Antibody Fv variants against a bacterial putative pterin-4-alpha-carbinolamine dehydratase

The target is a putative pterin-4-alpha-carbinolamine dehydratase from bacteria.

Target sequence: MELISFHNIQNFLIELPGWKFENKCLVKEFKFNDYMAGITFVNRLAEQAEGENHHPDLEIGWCRVLVSCTSHDLGGVTDKDVMLAKIAEELF

Starting heavy chain (HC) and light chain (LC), each numbered sequentially: VH: QVQLQESGPGLVKPSQTLSLTCSFSGFSFSTEKGAIGWIRQPSGKGLEWLAHISRLDIESYNPSLKSRLTISKDTSKNQVSLKITSVTAADTAVYFCARISLKDRYIDSWGQGTLVTVSS VL: DIQMTQSTSSLSASVGDRVTITCRASQSIGGELNWYQQKPGKAVKLLIYWASNLQSGVPSRFSGSGSGTDYTLTISSLQQEDFATYFCQQMRRYRLTFGQGTKLEIK

Predicted structure:
Amino acid sequence: MELISFHNIQNFLIELPGWKFENKCLVKEFKFNDYMAGITFVNRLAEQAEGENHHPDLEIGWCRVLVSCTSHDLGGVTDKDVMLAKIAEELF
Amino acid sequence: QVQLQESGPGLVKPSQTLSLTCSFSGFSFSTEKGAIGWIRQPSGKGLEWLAHISRLDIESYNPSLKSRLTISKDTSKNQVSLKITSVTAADTAVYFCARISLKDRYIDSWGQGTLVTVSS
Amino acid sequence: DIQMTQSTSSLSASVGDRVTITCRASQSIGGELNWYQQKPGKAVKLLIYWASNLQSGVPSRFSGSGSGTDYTLTISSLQQEDFATYFCQQMRRYRLTFGQGTKLEIK
């Protein structure tokens, strides 16, 4: 498991509309029509993350969830972080 | 609207590799979320999920069979393929292709199934 | 993984009967339980999703209920075309498991 270069991260972002690479993280804010839809999304994403033993940082507001993916032990984005971003997109 | 059609060899000898292809229409990986996957049913028995692959290339495998399974997709042909290595009589079953909603967590469409017999 | 158990493998009934089929999960699945109908020579059909929601085109005599680990499928007045095998299914963490099936036969 290795850090992905900035150039290769930009290539992955082409496939991930609305995601940004900021502060060594892949980030996207998801918006929902009601509060509980966001909580359901968080619970489902958390279940998948637990199964992968790799977890995003989540910030939950009113009808919005900010998802941040990074590999803290390596200080940047790895293939596992790209996989979490893809999982979030499939769940939304 | 979604249609799924399985294609397979019918008969496979033990120890060989079983190859299955699902051709689908009314659904495209280029624009639509979800997954295409495989479920099998031995005669008179229950259903067993094998694998699925999503639009974004998320692959999921039945853990008890994972070492023998490979799923792949060809987006331009609207096809998903499954290979099962080292088959035995226990792999004799009807094999179904299915469209799976990863968001809603149910199977919304099934193919008619194709029988594969592993015969010594 | 989460095991799904349908304790009754076959059930005999007559047209007009009320029929209940049960399904138990080995741990809570949060109401995300689906029911399918299988007839010989036909594609498998989704009947009920998320425990109690009727799929489009499914007759209103079909209903589902349950929560946590215990779920039921009910057919309020059995019709000739309802003789089939019924499966429950869950899909947490993108991993699918099915109950063993309950075959509904003519009495």
């Amino acid at each position: 498991m290795e850090l992905i270069s900035f150039h290769n991260i930009q290539n992955f972002l082409i496939e991930l509309p609305g995601w940004k690479f900021e502060n060594k993280c892949l980030v996207k804010e998801f918006k929902f029509n009601d509060y509980m839809a966001g909580i359901t999304f968080v619970n489902r994403l958390a279940e998948q993350a637990e199964g992968e033993n790799h977890h995003p940082d989540l910030e939950i507001g009113w009808c919005r969830v900010l998802v941040s993916c990074t590999s803290h032990d390596l200080g940047g984005v790895t293939d596992k972080d790209v996989m979490l971003a893809k999982i979030a997109e499939e769940l939304f | 609207q979604v249609q799924l059609q399985e294609s397979g060899p019918g008969l496979v000898k033990p120890s060989q590799t079983l190859s299955l292809t699902c051709s689908f229409s009314g659904f495209s990986f280029s624009t639509e979320k979800g997954a295409i996957g495989w479920i099998r049913q031995p005669s008179g028995k229950g259903l067993e999920w094998l694998a699925h692959i999503s639009r974004l290339d998320i692959e999921s495998y039945n853990p008890s069979l994972k070492s023998r399974l490979t799923i792949s997709k060809d987006t331009s042909k609207n096809q998903v393929s499954l290979k099962i290595t080292s088959v035995t009589a226990a792999d004799t079953a009807v094999y179904f292709c299915a469209r799976i909603s990863l968001k809603d967590r149910y199977i919304d469409s099934w193919g008619q199934g194709t029988l594969v017999t592993v015969s010594s | 993984d989460i095991q799904m158990t349908q304790s009754t493998s076959s059930l005999s009934a007559s047209v007009g009967d009320r029929v209940t089929i049960t399904c138990r999960a080995s741990q809570s699945i949060g109401g995300e339980l689906n029911w399918y109908q299988q007839k010989p020579g036909k594609a498998v059909k989704l009947l009920i999703y998320w425990a109690s929601n009727l799929q489009s085109g499914v007759p209103s005599r079909f209903s589902g209920s349950g929560s946590g680990t215990d779920y039921t499928l009910t057919i309020s007045s059995l019709q000739q075309e309802d003789f089939a095998t019924y499966f429950c299914q869950q899909m947490r963490r993108y991993r699918l498991t099915f109950g063993q099936g309950t075959k509904l036969e003519i009495k």

All structures and outcomes here are computed rather than measured, and real binding may differ.

In terms of predicted binding, HC R105K leaves the binder about on par with the starting design, which serves as the reference. In CDR-H3, the arginine forms a salt bridge with target E47 but lies against the like-charged target R44. Lysine gives up both and only grazes target Q48, so the lost attraction and lost repulsion may offset each other.

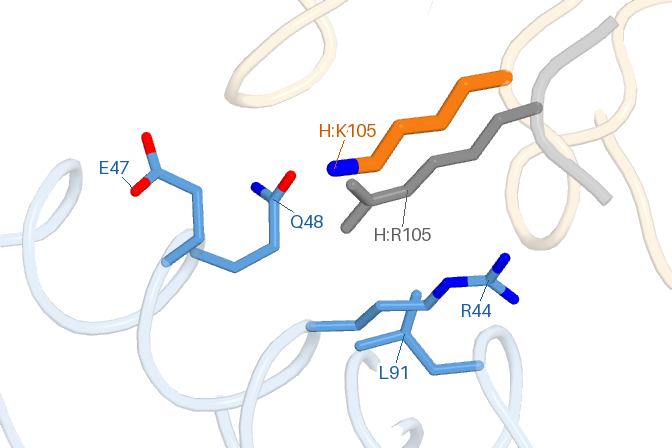
HC R105K near target R44, E47, Q48 and L91, with the old side chain gray, the new one orange and target residues blue. Throughout, dashed lines are the polar contacts of just the one model drawn; the text goes by what most predictions agree on, which may be fewer bonds.

The LC Y94P variant shows essentially unchanged predicted binding and is not kept. The CDR-L3 tyrosine rests against target Q48 and L91, whereas proline reaches only Q48. The tyrosine's extra reach apparently brings little net benefit.

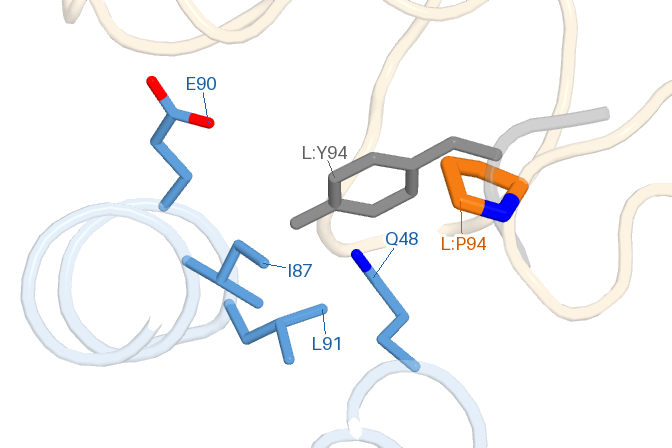
LC Y94P beside target Q48, I87, E90 and L91.

With HC I58V + HC R105G in place, the binder is predicted to outperform the reference, and it takes over that role. In CDR-H2, isoleucine touches target K86, I87 and E90, while valine retains only K86 in this model. Glycine at HC 105 makes no stable contact, and LC R93 now forms a salt bridge with target E47. Removing a positive charge beside target R44 plausibly helps, although this design cannot separate the mutations.

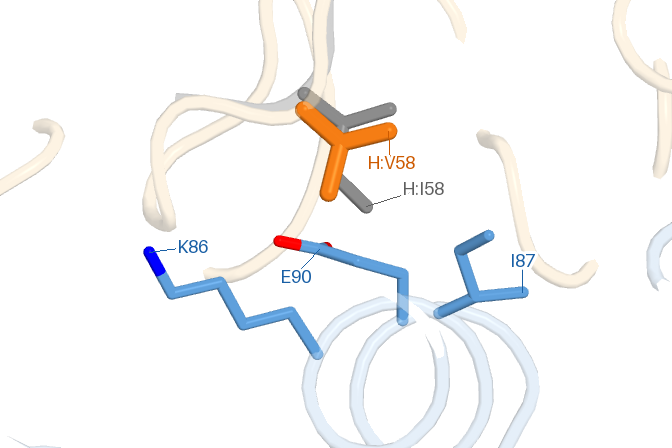
HC I58V beside target K86, I87 and E90.

Once LC Y94F is introduced, the modelled interaction strengthens, and this design becomes the reference. Both rings lie against target Q48, I87 and L91, so the contacts do not explain the gain. One possibility is that this largely nonpolar patch accommodates the ring better without its hydroxyl.

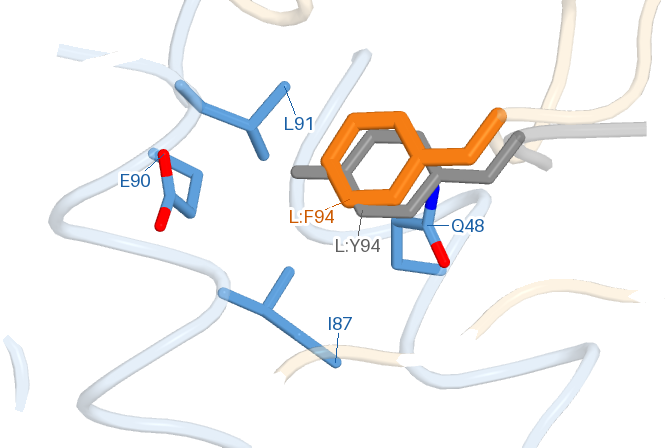
LC Y94F with target Q48, I87, E90 and L91.

Against the target, the HC V58Y variant is predicted to perform worse than the reference, in which valine now sits against target M83, K86 and I87. Tyrosine adds hydrogen bonds to target Q48 and E52 but leaves K86, and HC L56 loses its hold on target E90. The large ring may displace CDR-H2 at a cost that the new bonds do not repay.

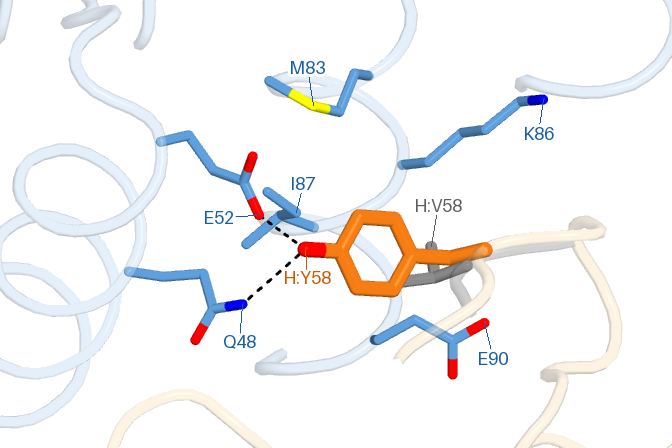
HC V58Y among target Q48, E52, M83, K86, I87 and E90.

Computed binding strength for the LC E32Y + LC F94T variant is lower than for the reference. In CDR-L1, tyrosine replaces a salt bridge to target R44 with simple packing. Threonine trades the ring's contacts with target Q48, I87 and L91 for a backbone hydrogen bond to Q48. Either the lost charge pair or the lost nonpolar surface could be responsible.

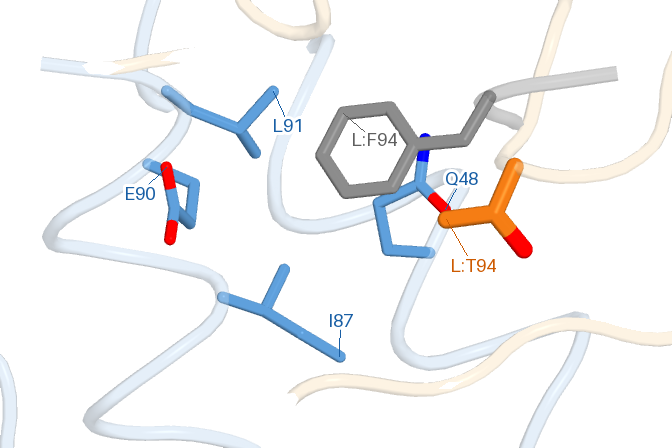
LC F94T near target Q48, I87, E90 and L91.

For binding the target, HC V58I is expected to put the binder on par with the reference, so valine stays. Isoleucine keeps the contacts with target M83, K86 and I87 and also reaches E90, to no evident advantage. This suggests that the earlier paired gain comes mainly from HC R105G.

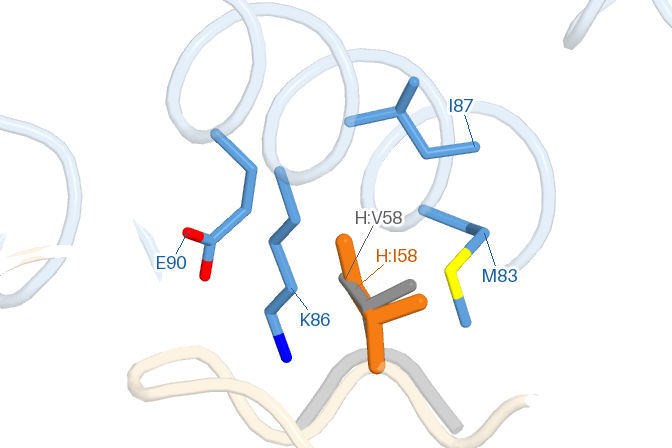
HC V58I beside target M83, K86, I87 and E90.

The HC G105L variant shows better predicted binding and becomes the reference. Where glycine offers no lasting contact, leucine leans on target R44, although LC R93 loses a backbone hydrogen bond to target Q48. Leucine probably supplies packing against R44 without the repulsion of the original arginine.

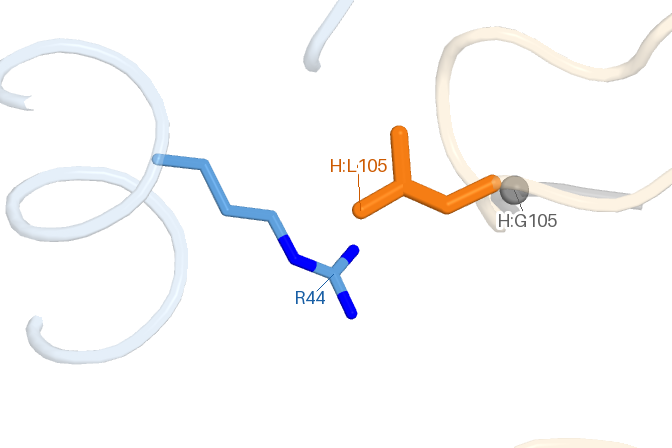
HC G105L next to target R44.

With HC S54L in place, the binder is predicted to underperform the reference by a wide margin. The CDR-H2 serine hydrogen-bonds to target E90, which leucine can only touch. HC L56 also loses its packing and backbone hydrogen bond with E90, and HC K33 its salt bridge with target E89. New backbone bonds, from HC G34 to target E90 and from HC L56 to target K86, apparently do not compensate.

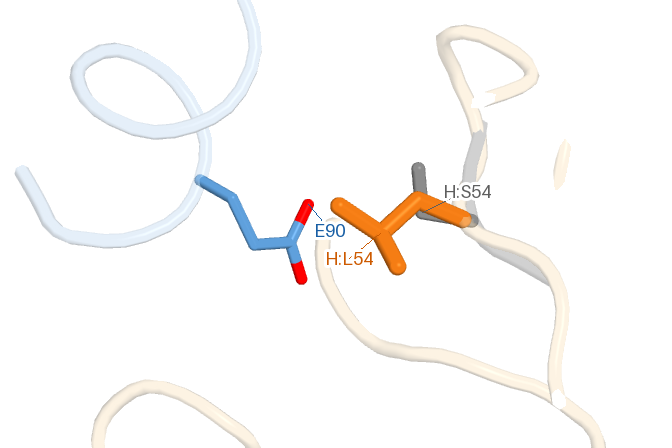
HC S54L next to target E90.

Once HC L56D is introduced, the predicted interaction weakens. This CDR-H2 leucine lies across target K86, E89 and E90. Aspartate keeps the backbone hydrogen bond to E90 but loses contact with E89 and brings a negative charge close to E90, making repulsion a likely cause.

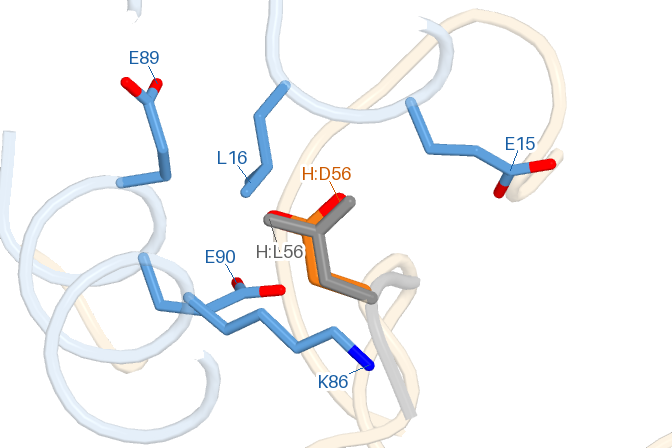
HC L56D among target E15, L16, K86, E89 and E90.

Against the target, the HC V58D + HC L102H variant performs far worse than the reference in the prediction. In the reference, the valine meets target M83, K86 and I87, and the CDR-H3 leucine covers target E90. The variant cannot be placed reliably on the target, so its contacts are unknown. Making these nonpolar positions polar may undermine the interface, but neither mutation can be singled out.

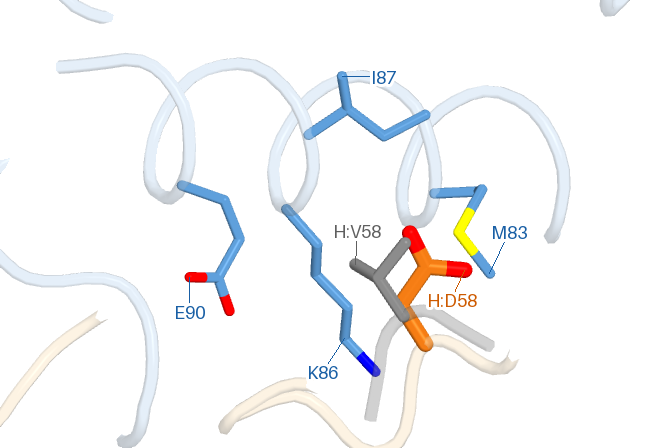
HC V58D, overlaid on the reference pose, with target M83, K86, I87 and E90.

Predicted binding strength for the HC K103W variant is far lower than for the reference. Both CDR-H3 residues contact target L91 and F92 and make a backbone hydrogen bond to target R44. HC K33 loses its salt bridge with target E89, but the contacts otherwise offer little explanation for so large a drop.

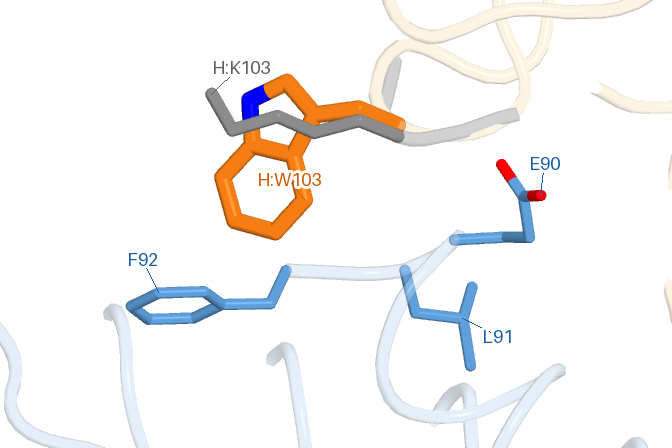
HC K103W near target E90, L91 and F92.

In terms of modelled binding, LC R93H makes the binder far inferior to the reference. The CDR-L3 arginine runs along target E47, E50 and G51, forming a salt bridge with E47 and a hydrogen bond to its backbone. Histidine keeps that hydrogen bond and still touches E47, but loses the rest, probably because it is shorter and mostly uncharged.

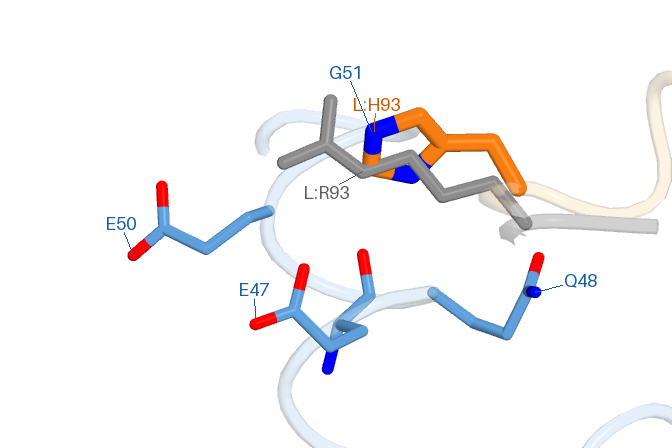
LC R93H beside target E47, Q48, E50 and G51.

The LC W50F variant shows about the same computed binding, and the reference stands. Either ring at this CDR-L2 position only brushes target R44, which may explain why the smaller one is tolerated.

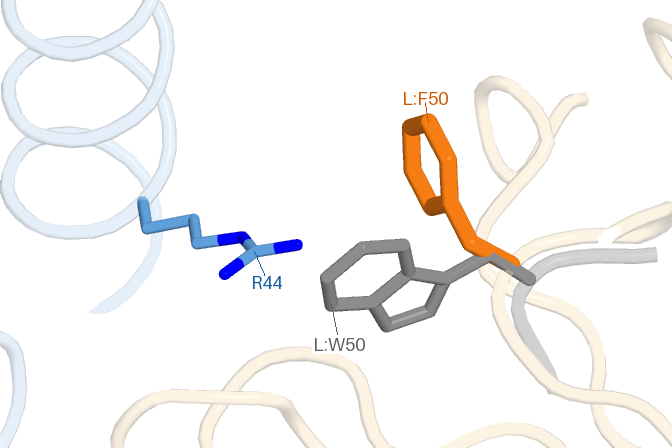
LC W50F near target R44.

With LC R93S in place, the binder is expected to underperform the reference. Serine loses the arginine's interactions with target E47, E50 and G51 and scarcely reaches Q48, while LC R92 gains contact with E47. This again points to a need for length and positive charge, though the contacts do not clearly explain why serine costs less than histidine.

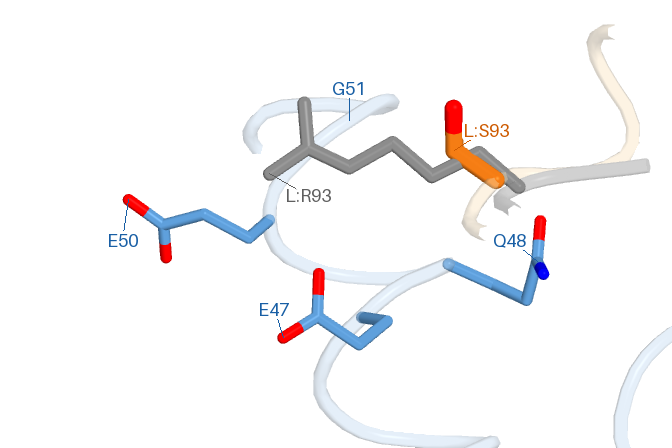
LC R93S with target E47, Q48, E50 and G51.

Once HC V58T + HC L105A is introduced, the computed interaction weakens. Threonine gives up valine's fit against target M83, K86 and I87 and only skims K86 and E90, while alanine hardly reaches target R44. HC L102 and LC W50 gain contacts with R44, but reduced nonpolar packing at either mutated position may outweigh them.

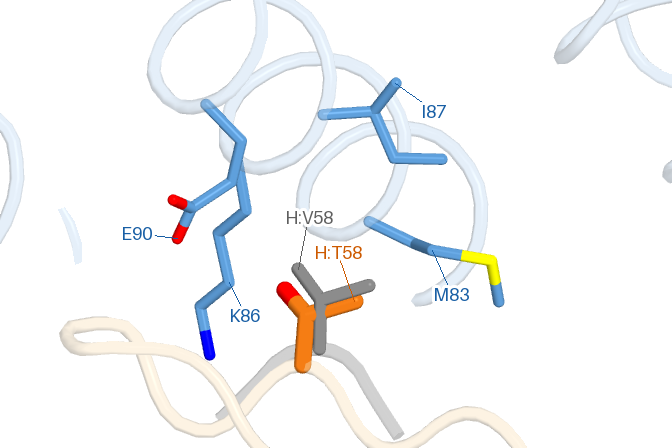
HC V58T near target M83, K86, I87 and E90.

Against the target, the HC S54Y variant is predicted to perform far worse than the reference. Tyrosine touches target E90 without reproducing the serine's hydrogen bond, and HC L56 and HC K33 suffer the same losses as with HC S54L. A hydroxyl apparently does not suffice when it is carried on a large ring.

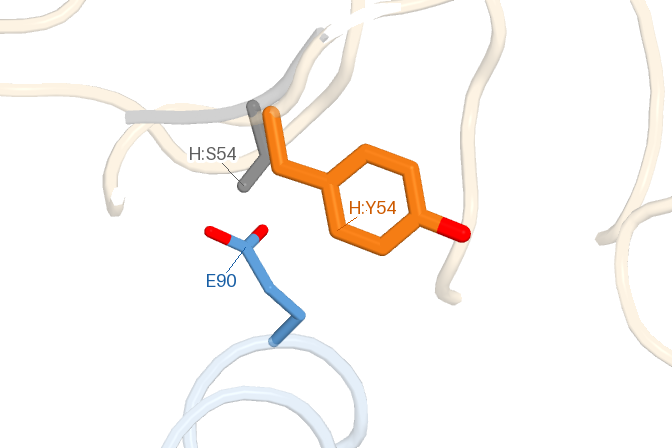
HC S54Y beside target E90.

Modelled binding strength for the HC S54H variant is far lower than for the reference. Histidine likewise contacts target E90 without hydrogen-bonding to it, and the same losses at HC L56 and HC K33 follow. Since aliphatic, aromatic and polar replacements all fare alike, the site probably has room only for a small hydrogen-bond donor.

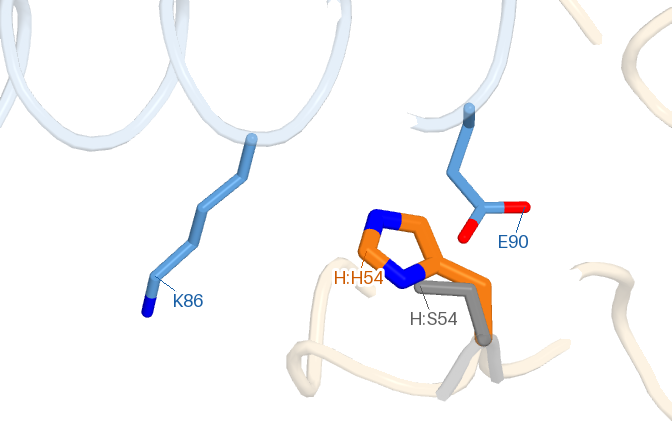
HC S54H with target K86 and E90.

The best design overall carries HC I58V + HC R105L + LC Y94F relative to the start. It is predicted to bind far better than the starting design, and its interface is modelled with confidence.

Final sequences: VH: QVQLQESGPGLVKPSQTLSLTCSFSGFSFSTEKGAIGWIRQPSGKGLEWLAHISRLDVESYNPSLKSRLTISKDTSKNQVSLKITSVTAADTAVYFCARISLKDLYIDSWGQGTLVTVSS VL: DIQMTQSTSSLSASVGDRVTITCRASQSIGGELNWYQQKPGKAVKLLIYWASNLQSGVPSRFSGSGSGTDYTLTISSLQQEDFATYFCQQMRRFRLTFGQGTKLEIK

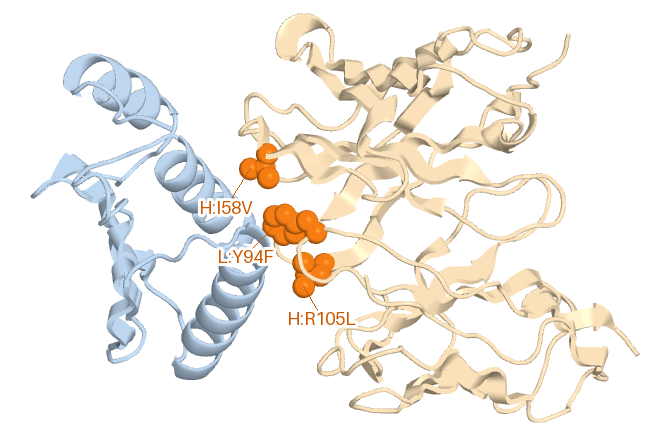
The whole final complex, with the target pale blue, the binder pale orange and the side chains that differ from the start as orange spheres.

The predictions favor a binder that engages two largely helical stretches of the target, R44 to G51 and M83 to F92. Around target E90, they favor a small hydrogen-bonding serine at HC 54, leucine at HC 56 and a compact nonpolar valine or isoleucine at HC 58. HC L102 and HC K33 also contact this stretch, although neither is tested alone. Lysine is strongly preferred to tryptophan at HC 103, and phenylalanine at LC 94 best suits the patch formed by target Q48, I87 and L91. On the other stretch, the long, positive LC R93 pairs with target E47, while target R44 is best met by an uncharged leucine at HC 105, with LC E32 supplying a salt bridge. The predictions disfavor bulk at HC 54, a large ring or possibly a polar residue at HC 58, a shorter neutral residue at LC 93, and like charges beside target R44 or E90.